Fitting a nanobody to a helical face of Mediator subunit 31

A helical surface that mixes aromatic rings with charged side chains poses an awkward problem: a binder has to cover the greasy patches without stranding the charges away from water. The target here, Mediator of RNA polymerase II transcription subunit 31 from Tremellomycetes, presented such a surface to a nanobody.

Target sequence: MQPLPTVLPPPALPDGTVPTRPKERQANLERFQAELEFVQCLANPLYLHELHVQKYFDDPAFLEYLKYLEYWRRPAYVRFIVYPTCLVYLTLLGQPRFRERMGDLGFIHDLMRKADRHHETW

Starting nanobody: QVQLVESGGGMVQPGGSLRLSCAASGFTFSLNPMSWVRRAPGKGPEWVSTIFPDGGNANYADSVKGRFTISRDNAKNTLYLQMNSLKPEDTALYYCAAFLIAPLRLHWGQGTQVTVSS

A model of the two together, with the target as the first chain:
Amino acid sequence: MQPLPTVLPPPALPDGTVPTRPKERQANLERFQAELEFVQCLANPLYLHELHVQKYFDDPAFLEYLKYLEYWRRPAYVRFIVYPTCLVYLTLLGQPRFRERMGDLGFIHDLMRKADRHHETW
Amino acid sequence: QVQLVESGGGMVQPGGSLRLSCAASGFTFSLNPMSWVRRAPGKGPEWVSTIFPDGGNANYADSVKGRFTISRDNAKNTLYLQMNSLKPEDTALYYCAAFLIAPLRLHWGQGTQVTVSS
Repeated sequence: MQPLPTVLPPPALPDGTVPTRPKERQANLERFQAELEFVQCLANPLYLHELHVQKYFDDPAFLEYLKYLEYWRRPAYVRFIVYPTCLVYLTLLGQPRFRERMGDLGFIHDLMRKADRHHETW
Repeated sequence: QVQLVESGGGMVQPGGSLRLSCAASGFTFSLNPMSWVRRAPGKGPEWVSTIFPDGGNANYADSVKGRFTISRDNAKNTLYLQMNSLKPEDTALYYCAAFLIAPLRLHWGQGTQVTVSS
């Protein structure tokens, strides 16, 4: 196995290559680790609620960033996901009604009960 | 630390063209999606286009599709917006934007003015 858990998969350069220079590889590793952490935070209903309260879902650039994160579904990336609920919520966040409901604490508490059951079965 | 500086705006007649540029620094430009957003007088921000780092995939608002082309030059850390067939309703302050994570924060520049009038 390569010592990089961290076979640093794209976003690929436009020509489909992976950076080979040490500084560029390190930057790509840091991007990979930060994105992996962030996308898995989307499994946390309280974090989704906070994003709603801070109006991130009202920013169309943020909604486009969420579309960018869909690449974590590809086979090369999904294998690093520990909390697969994050991908379920990422899909649902494409729906305006789901984003609006992130402000409803009753709904958030229902999601937290489901998330607790998923955490226990892992 | 993060800086985004837009340029290339100006006055143009309907049907004309402009090319906007956004010079980026302080983050790894080539690894992040980049967006153009515009703000018309008296209106809130309107998303225009986003380009992803992987393969240059791009999305456009319906109002500009077919007329505007977003592109990037990762070697120069520069984002572009080619605007063709300009209409008076395209009059706005155009700025580039990036969401960076860790910490999660929207970054944008001061913008460049585009005015389309007869």

Every structure and every effect on binding described here was computed, not measured. Numbering runs sequentially along each chain and follows no antibody scheme.

At the start, the nanobody's CDR3 loop laid F99, I101 and L104 across the target's F38, Y56, F62 and Y65. Its P33, F52 and P53 gathered around target Y68, while its W47, T50 and N59 met target E64. Each variant was built on the best design so far, the incumbent, and its substitutions were carried forward only if it did better.

In this binder, L31I was predicted to reduce binding sharply. The CDR1 leucine had rested against target A27 and R31, and with isoleucine the nanobody could not be placed reliably. Branching closer to the backbone may have spoiled the fit.

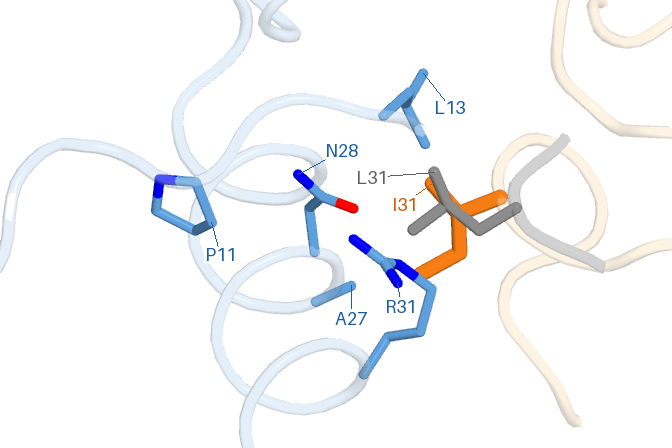
L31I near target A27 and R31, with the old side chain in gray, the new one in orange and target residues in blue. Each close-up shows one of several predicted models, with close polar atoms joined by dashes; a bond that most other predictions lack is treated as absent in the text.

Honestly, the P53A mutant looked like a big step backward in the prediction. The CDR2 proline had touched target Y68, and alanine left the binding geometry uncertain. The ring may have supplied both contact surface and loop shape.

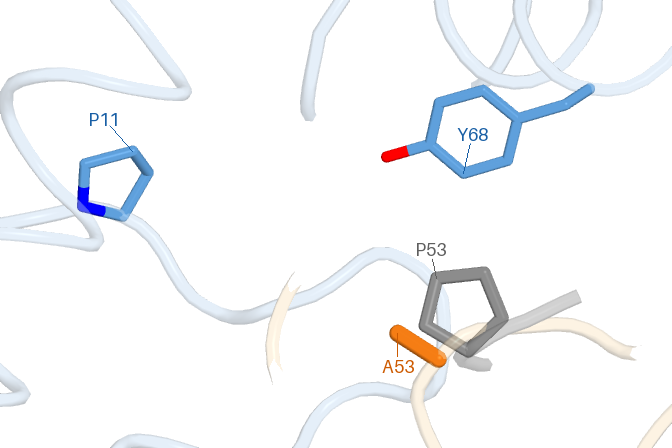
P53A beside target P11 and Y68.

The D54G variant's predicted affinity for the target decreased. This CDR2 aspartate had no lasting target contact, and the variant gave no dependable structure, so contacts did not explain the loss.

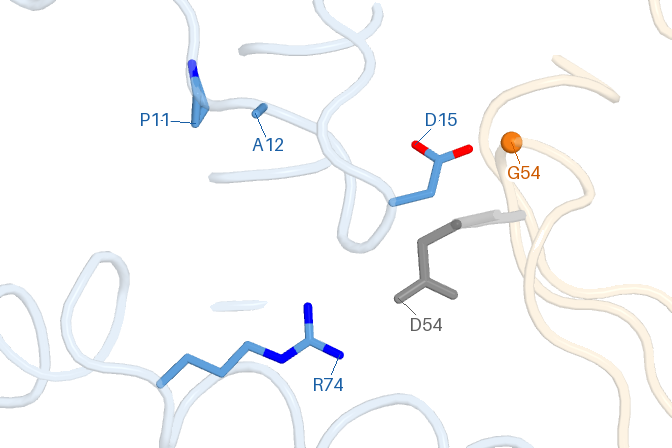
D54G with target P11, A12, D15 and R74.

Under D54S, the modelled affinity moved steeply downward, again without a trustworthy placement. Since neither glycine nor serine could stand in, the aspartate perhaps contributed through its charge or by organizing the loop.

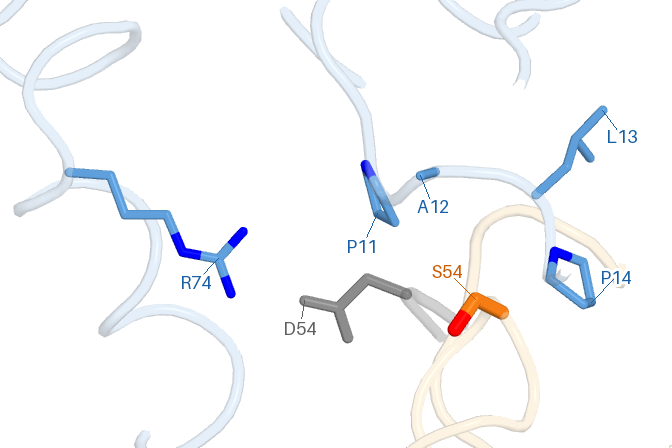
D54S laid onto the earlier design's pose, near target A12, P14 and R74.

Judged against the incumbent, the F99I variant's predicted hold on the target was firmer. Isoleucine kept target F62 and Y65 and traded Y56 for A61. Meanwhile, binder L106 gained target Y56 and F62, and binder F52 left target K67. The smaller hydrophobe probably let CDR3 settle more comfortably. This became the incumbent.

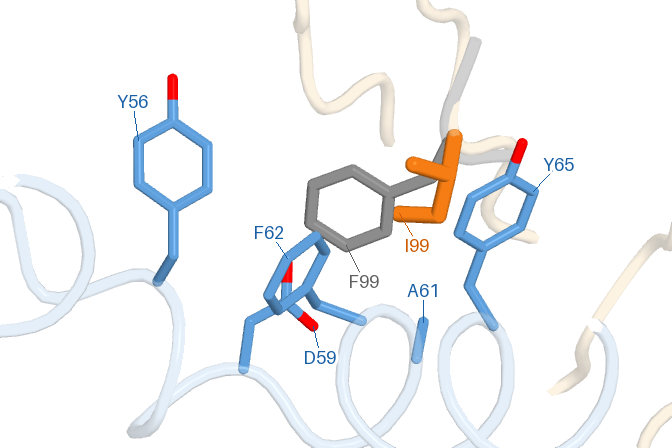
F99I among target Y56, A61, F62 and Y65.

The computed outcome of L106R for engagement of the target was an improvement, and it was kept. The CDR3 leucine had lain against target Y56, D59 and F62. Arginine retained Y56 and D59 and hydrogen-bonded to the backbone of target Q54 and K55. Its long stem and polar tip apparently suited this edge of the aromatic patch, even though binder L104 also lost touch with target F62.

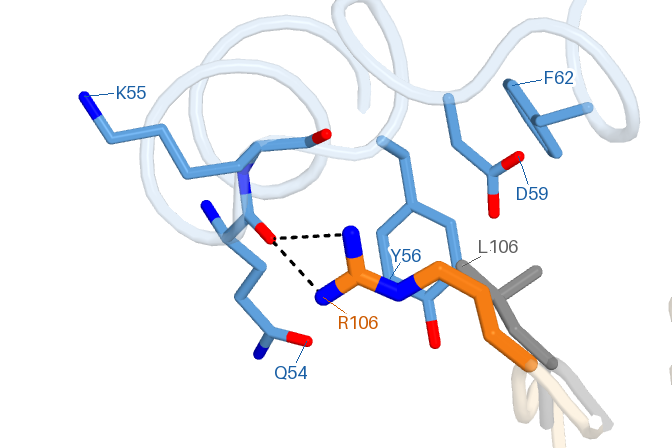
L106R with target Q54, K55, Y56 and D59.

In this updated binder, L31I was again predicted to reduce binding. Isoleucine kept target A27 and R31 and added E30, but contacts elsewhere rearranged: binder W47 and F52 gained some, while P33, T50 and I99 parted from target Y68, E64 and Y65, respectively. An extra local contact seemingly came at the expense of the wider fit.

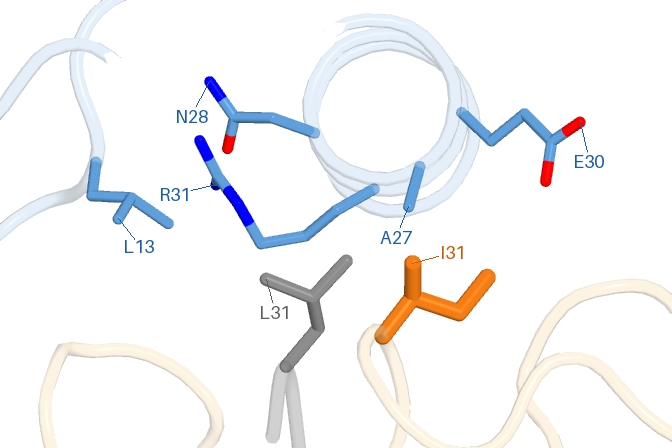
L31I beside target A27, E30 and R31.

The N32D mutant looked like a step backward in the modelling. Neither residue at this CDR1 position held on to the target, but binder N59 lost its hydrogen bond to target E64. Added negative charge may have been unwelcome near an acidic surface.

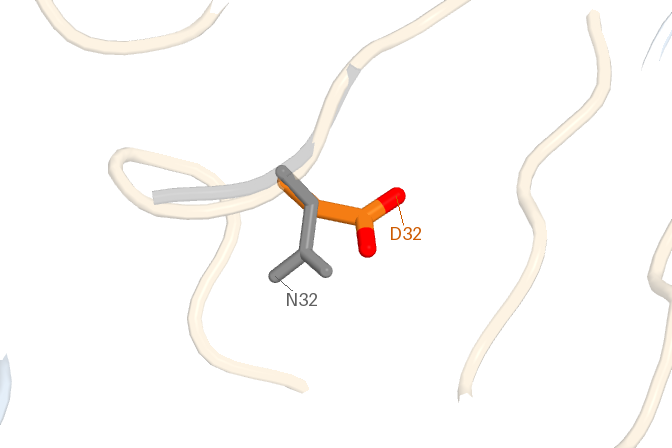
N32D, with no target residue close enough to draw.

The F52W variant's expected affinity was roughly maintained. Tryptophan stayed on target Y68 and also reached P14, while the bond from binder N59 to target E64 disappeared. Gain and loss may have cancelled, and phenylalanine stayed.

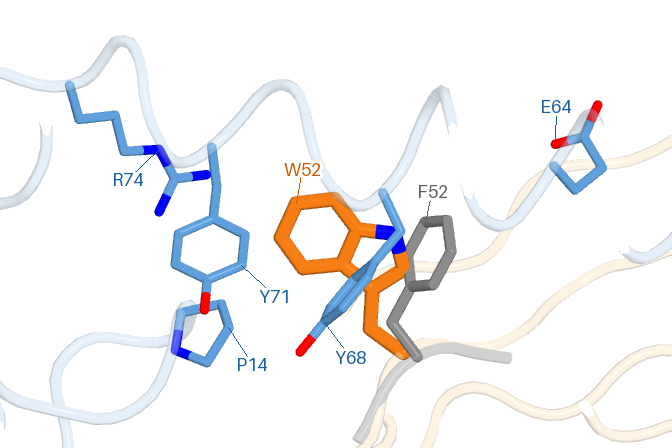
F52W with target P14, E64 and Y68.

Under L31T, the predicted affinity moved downward. Threonine still met target A27 and R31, while binder T50 left target E64 and binder L104 regained target F62. Threonine and isoleucine both branch at the beta carbon, suggesting that this position preferred leucine's shape.

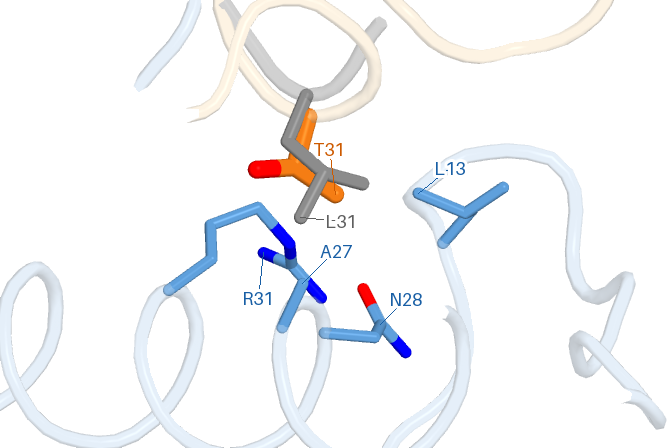
L31T near target A27, N28 and R31.

Against the incumbent, the I99S variant's modelled hold was far looser. Isoleucine had nestled against target A61, F62 and Y65, and serine yielded no convincing arrangement. A small hydroxyl side chain was presumably poor cover for this nonpolar patch.

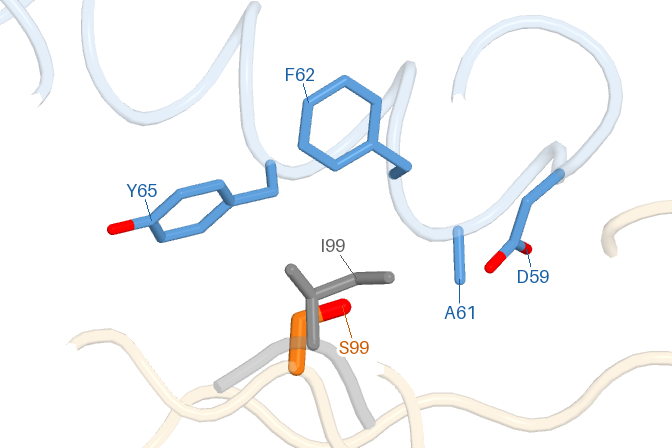
I99S with target A61, F62 and Y65.

The predicted outcome of combining T50S, N57T, I101L and A102R was an improvement, making a new incumbent. In CDR3, where alanine had only grazed target A34, R102 lay along Q33 and A34 and formed a salt bridge with E37. Binder L101 kept isoleucine's partners, target A34, E35, F38 and Y65. In CDR2, S50 scarcely reached target E64, and position 57 still had no regular partner. Binder L104 recovered target F62, while W47 lost target P60 and N59 lost its bond to target E64. The salt bridge was an appealing explanation, but no substitution was tested alone.

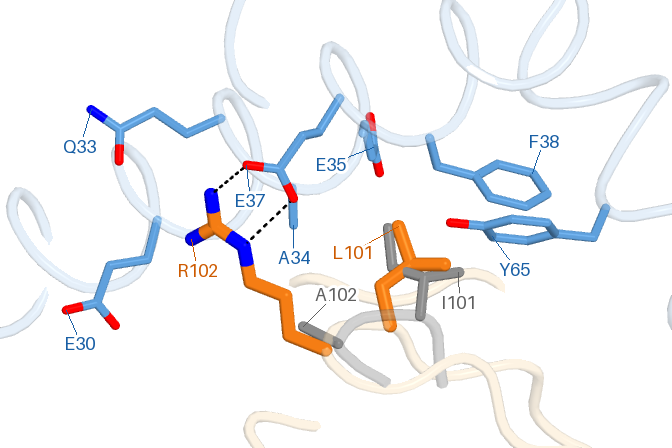
I101L and A102R with target Q33, A34, E37, F38 and Y65.

In this binder, P53M did not appreciably alter predicted binding and was not adopted. Methionine preserved the contact with target Y68 and added P14. Set beside the earlier alanine result, this hinted that bulk mattered more here than proline's rigidity.

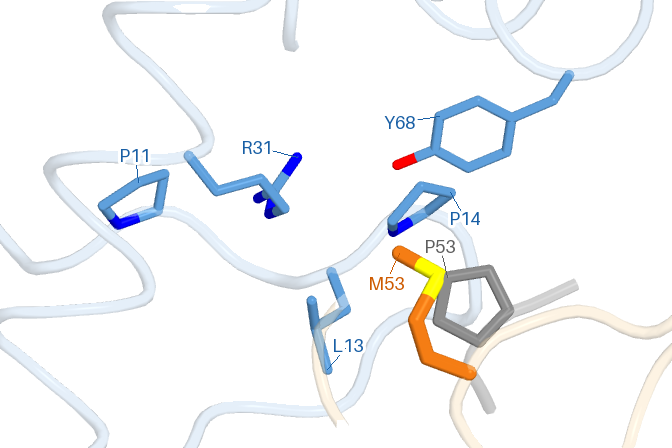
P53M near target P14 and Y68.

Honestly, the S35P mutant looked like a wash in the prediction, so serine stayed. It had only brushed target A61 and E64, whereas proline sat against A61. Binder S50 gained a hydrogen bond to target E64 and R106 a salt bridge to target D59, perhaps offset by the loss of the backbone hydrogen bond between binder L104 and target Y56.

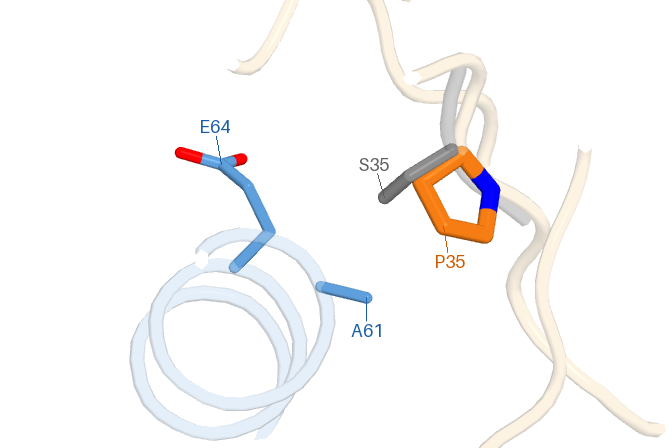
S35P beside target A61 and E64.

With L31I, S50T, P53G and L101I together, computed affinity decreased. The nanobody shifted: I31 moved from target A27 and N28 to E30, R31 and A34, T50 skimmed target A61, G53 hardly reached target Y68, and I101 lacked leucine's contact with target F38. Binder P33 and I99 also lost target Y68 and Y65, respectively. Thinner coverage of the aromatic rings was a plausible cause, though no single substitution could be blamed.

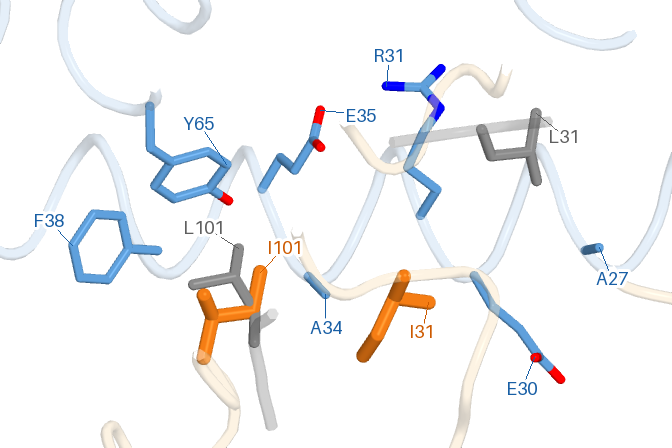
L101I and L31I with target E30, R31, A34, F38 and Y65.

Under P53Y, I99A, L104Y and R106N, the expected affinity fell a long way, and no reliable complex emerged. All the replaced residues had touched the target, including L104 on target F38, Y56 and F62. Shortening positions 99 and 106 may have left gaps, while the tyrosines may have crowded their sites.

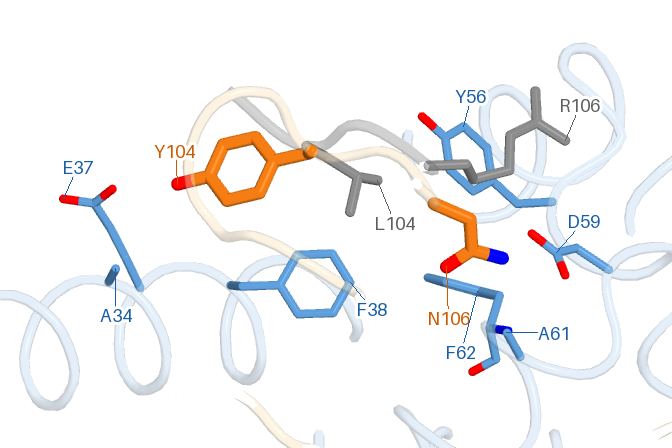
L104Y and R106N laid onto the earlier design's pose, with target F38, Y56, D59 and F62.

Judged against the incumbent, the F52Y variant's predicted hold was neither clearly firmer nor looser. Either ring leaned on target Y68, and the added hydroxyl found no new partner. Phenylalanine was retained.

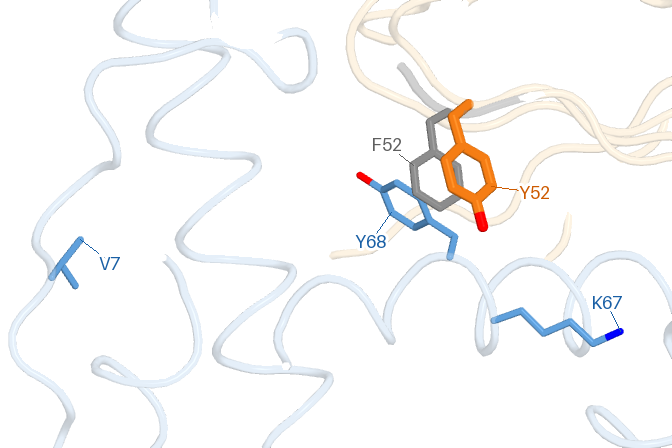
F52Y near target V7, K67 and Y68.

The modelled outcome of I99F, L101I, R102A and R106L, which restored the starting CDR3, was a large loss. F99 and I101 still covered the target's hydrophobic patch, but A102 gave up the salt bridge to target E37. L106 lost the bonds to the backbone of target Q54 and K55 and only grazed D59. This supported the value of the CDR3 substitutions as a group.

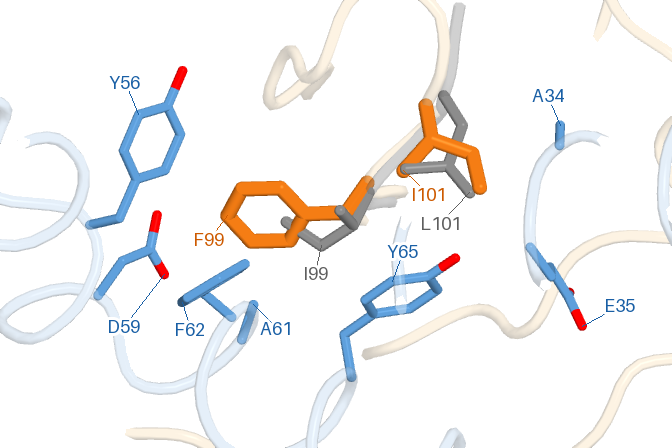
L101I and I99F with target A34, E35, Y56, F62 and Y65.

In this binder, S50I was predicted to reduce binding. Isoleucine pressed against target E64, which serine had scarcely touched. A greasy group may have screened that carboxylate from water without offering a hydrogen bond in return.

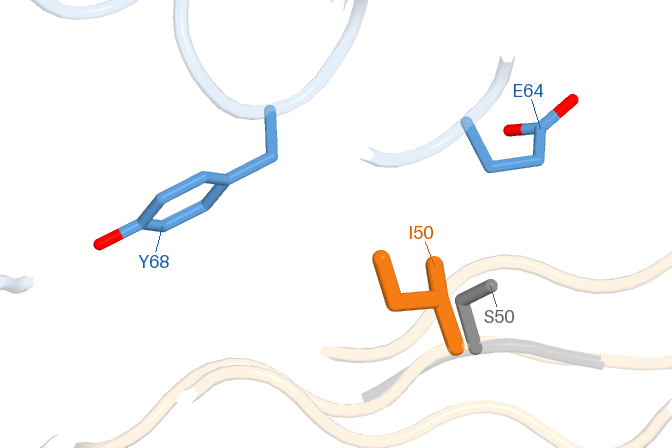
S50I beside target E64 and Y68.

The best design therefore carried T50S, N57T, F99I, I101L, A102R and L106R. It was predicted to bind far better than the starting nanobody, with a confidently modelled interface.

Final nanobody: QVQLVESGGGMVQPGGSLRLSCAASGFTFSLNPMSWVRRAPGKGPEWVSSIFPDGGTANYADSVKGRFTISRDNAKNTLYLQMNSLKPEDTALYYCAAILLRPLRRHWGQGTQVTVSS

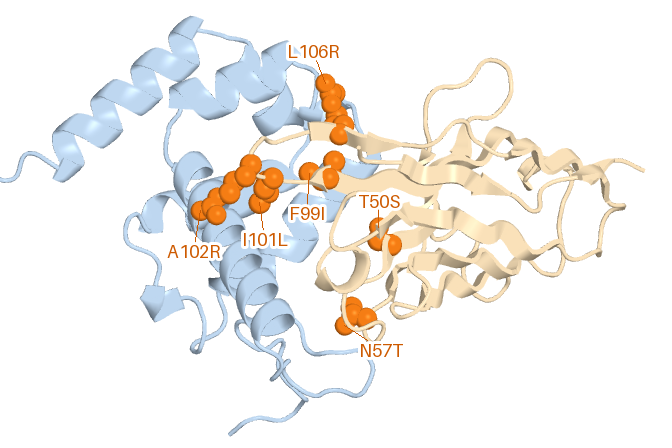
The whole final complex, with the target in pale blue, the binder in pale orange and side chains that differ from the start as orange spheres.

Against this target, the predictions favored an aliphatic CDR3 core, with I99, L101 and L104 covering target F38, Y56, F62 and Y65. At its rim they favored long, positively charged side chains: R106 reaching the backbone of target Q54 and K55 and, though never tested alone, R102 pairing with target E37. Around target Y68, binder P33 was joined by an aromatic ring at 52 and proline or methionine at 53, with no clear reward for extra size. The predictions also favored keeping the binder's L31, N32 and D54, and avoiding beta-branching at 31, a bulky hydrophobe at 50, very small residues at 53, and either phenylalanine or a small polar side chain at 99.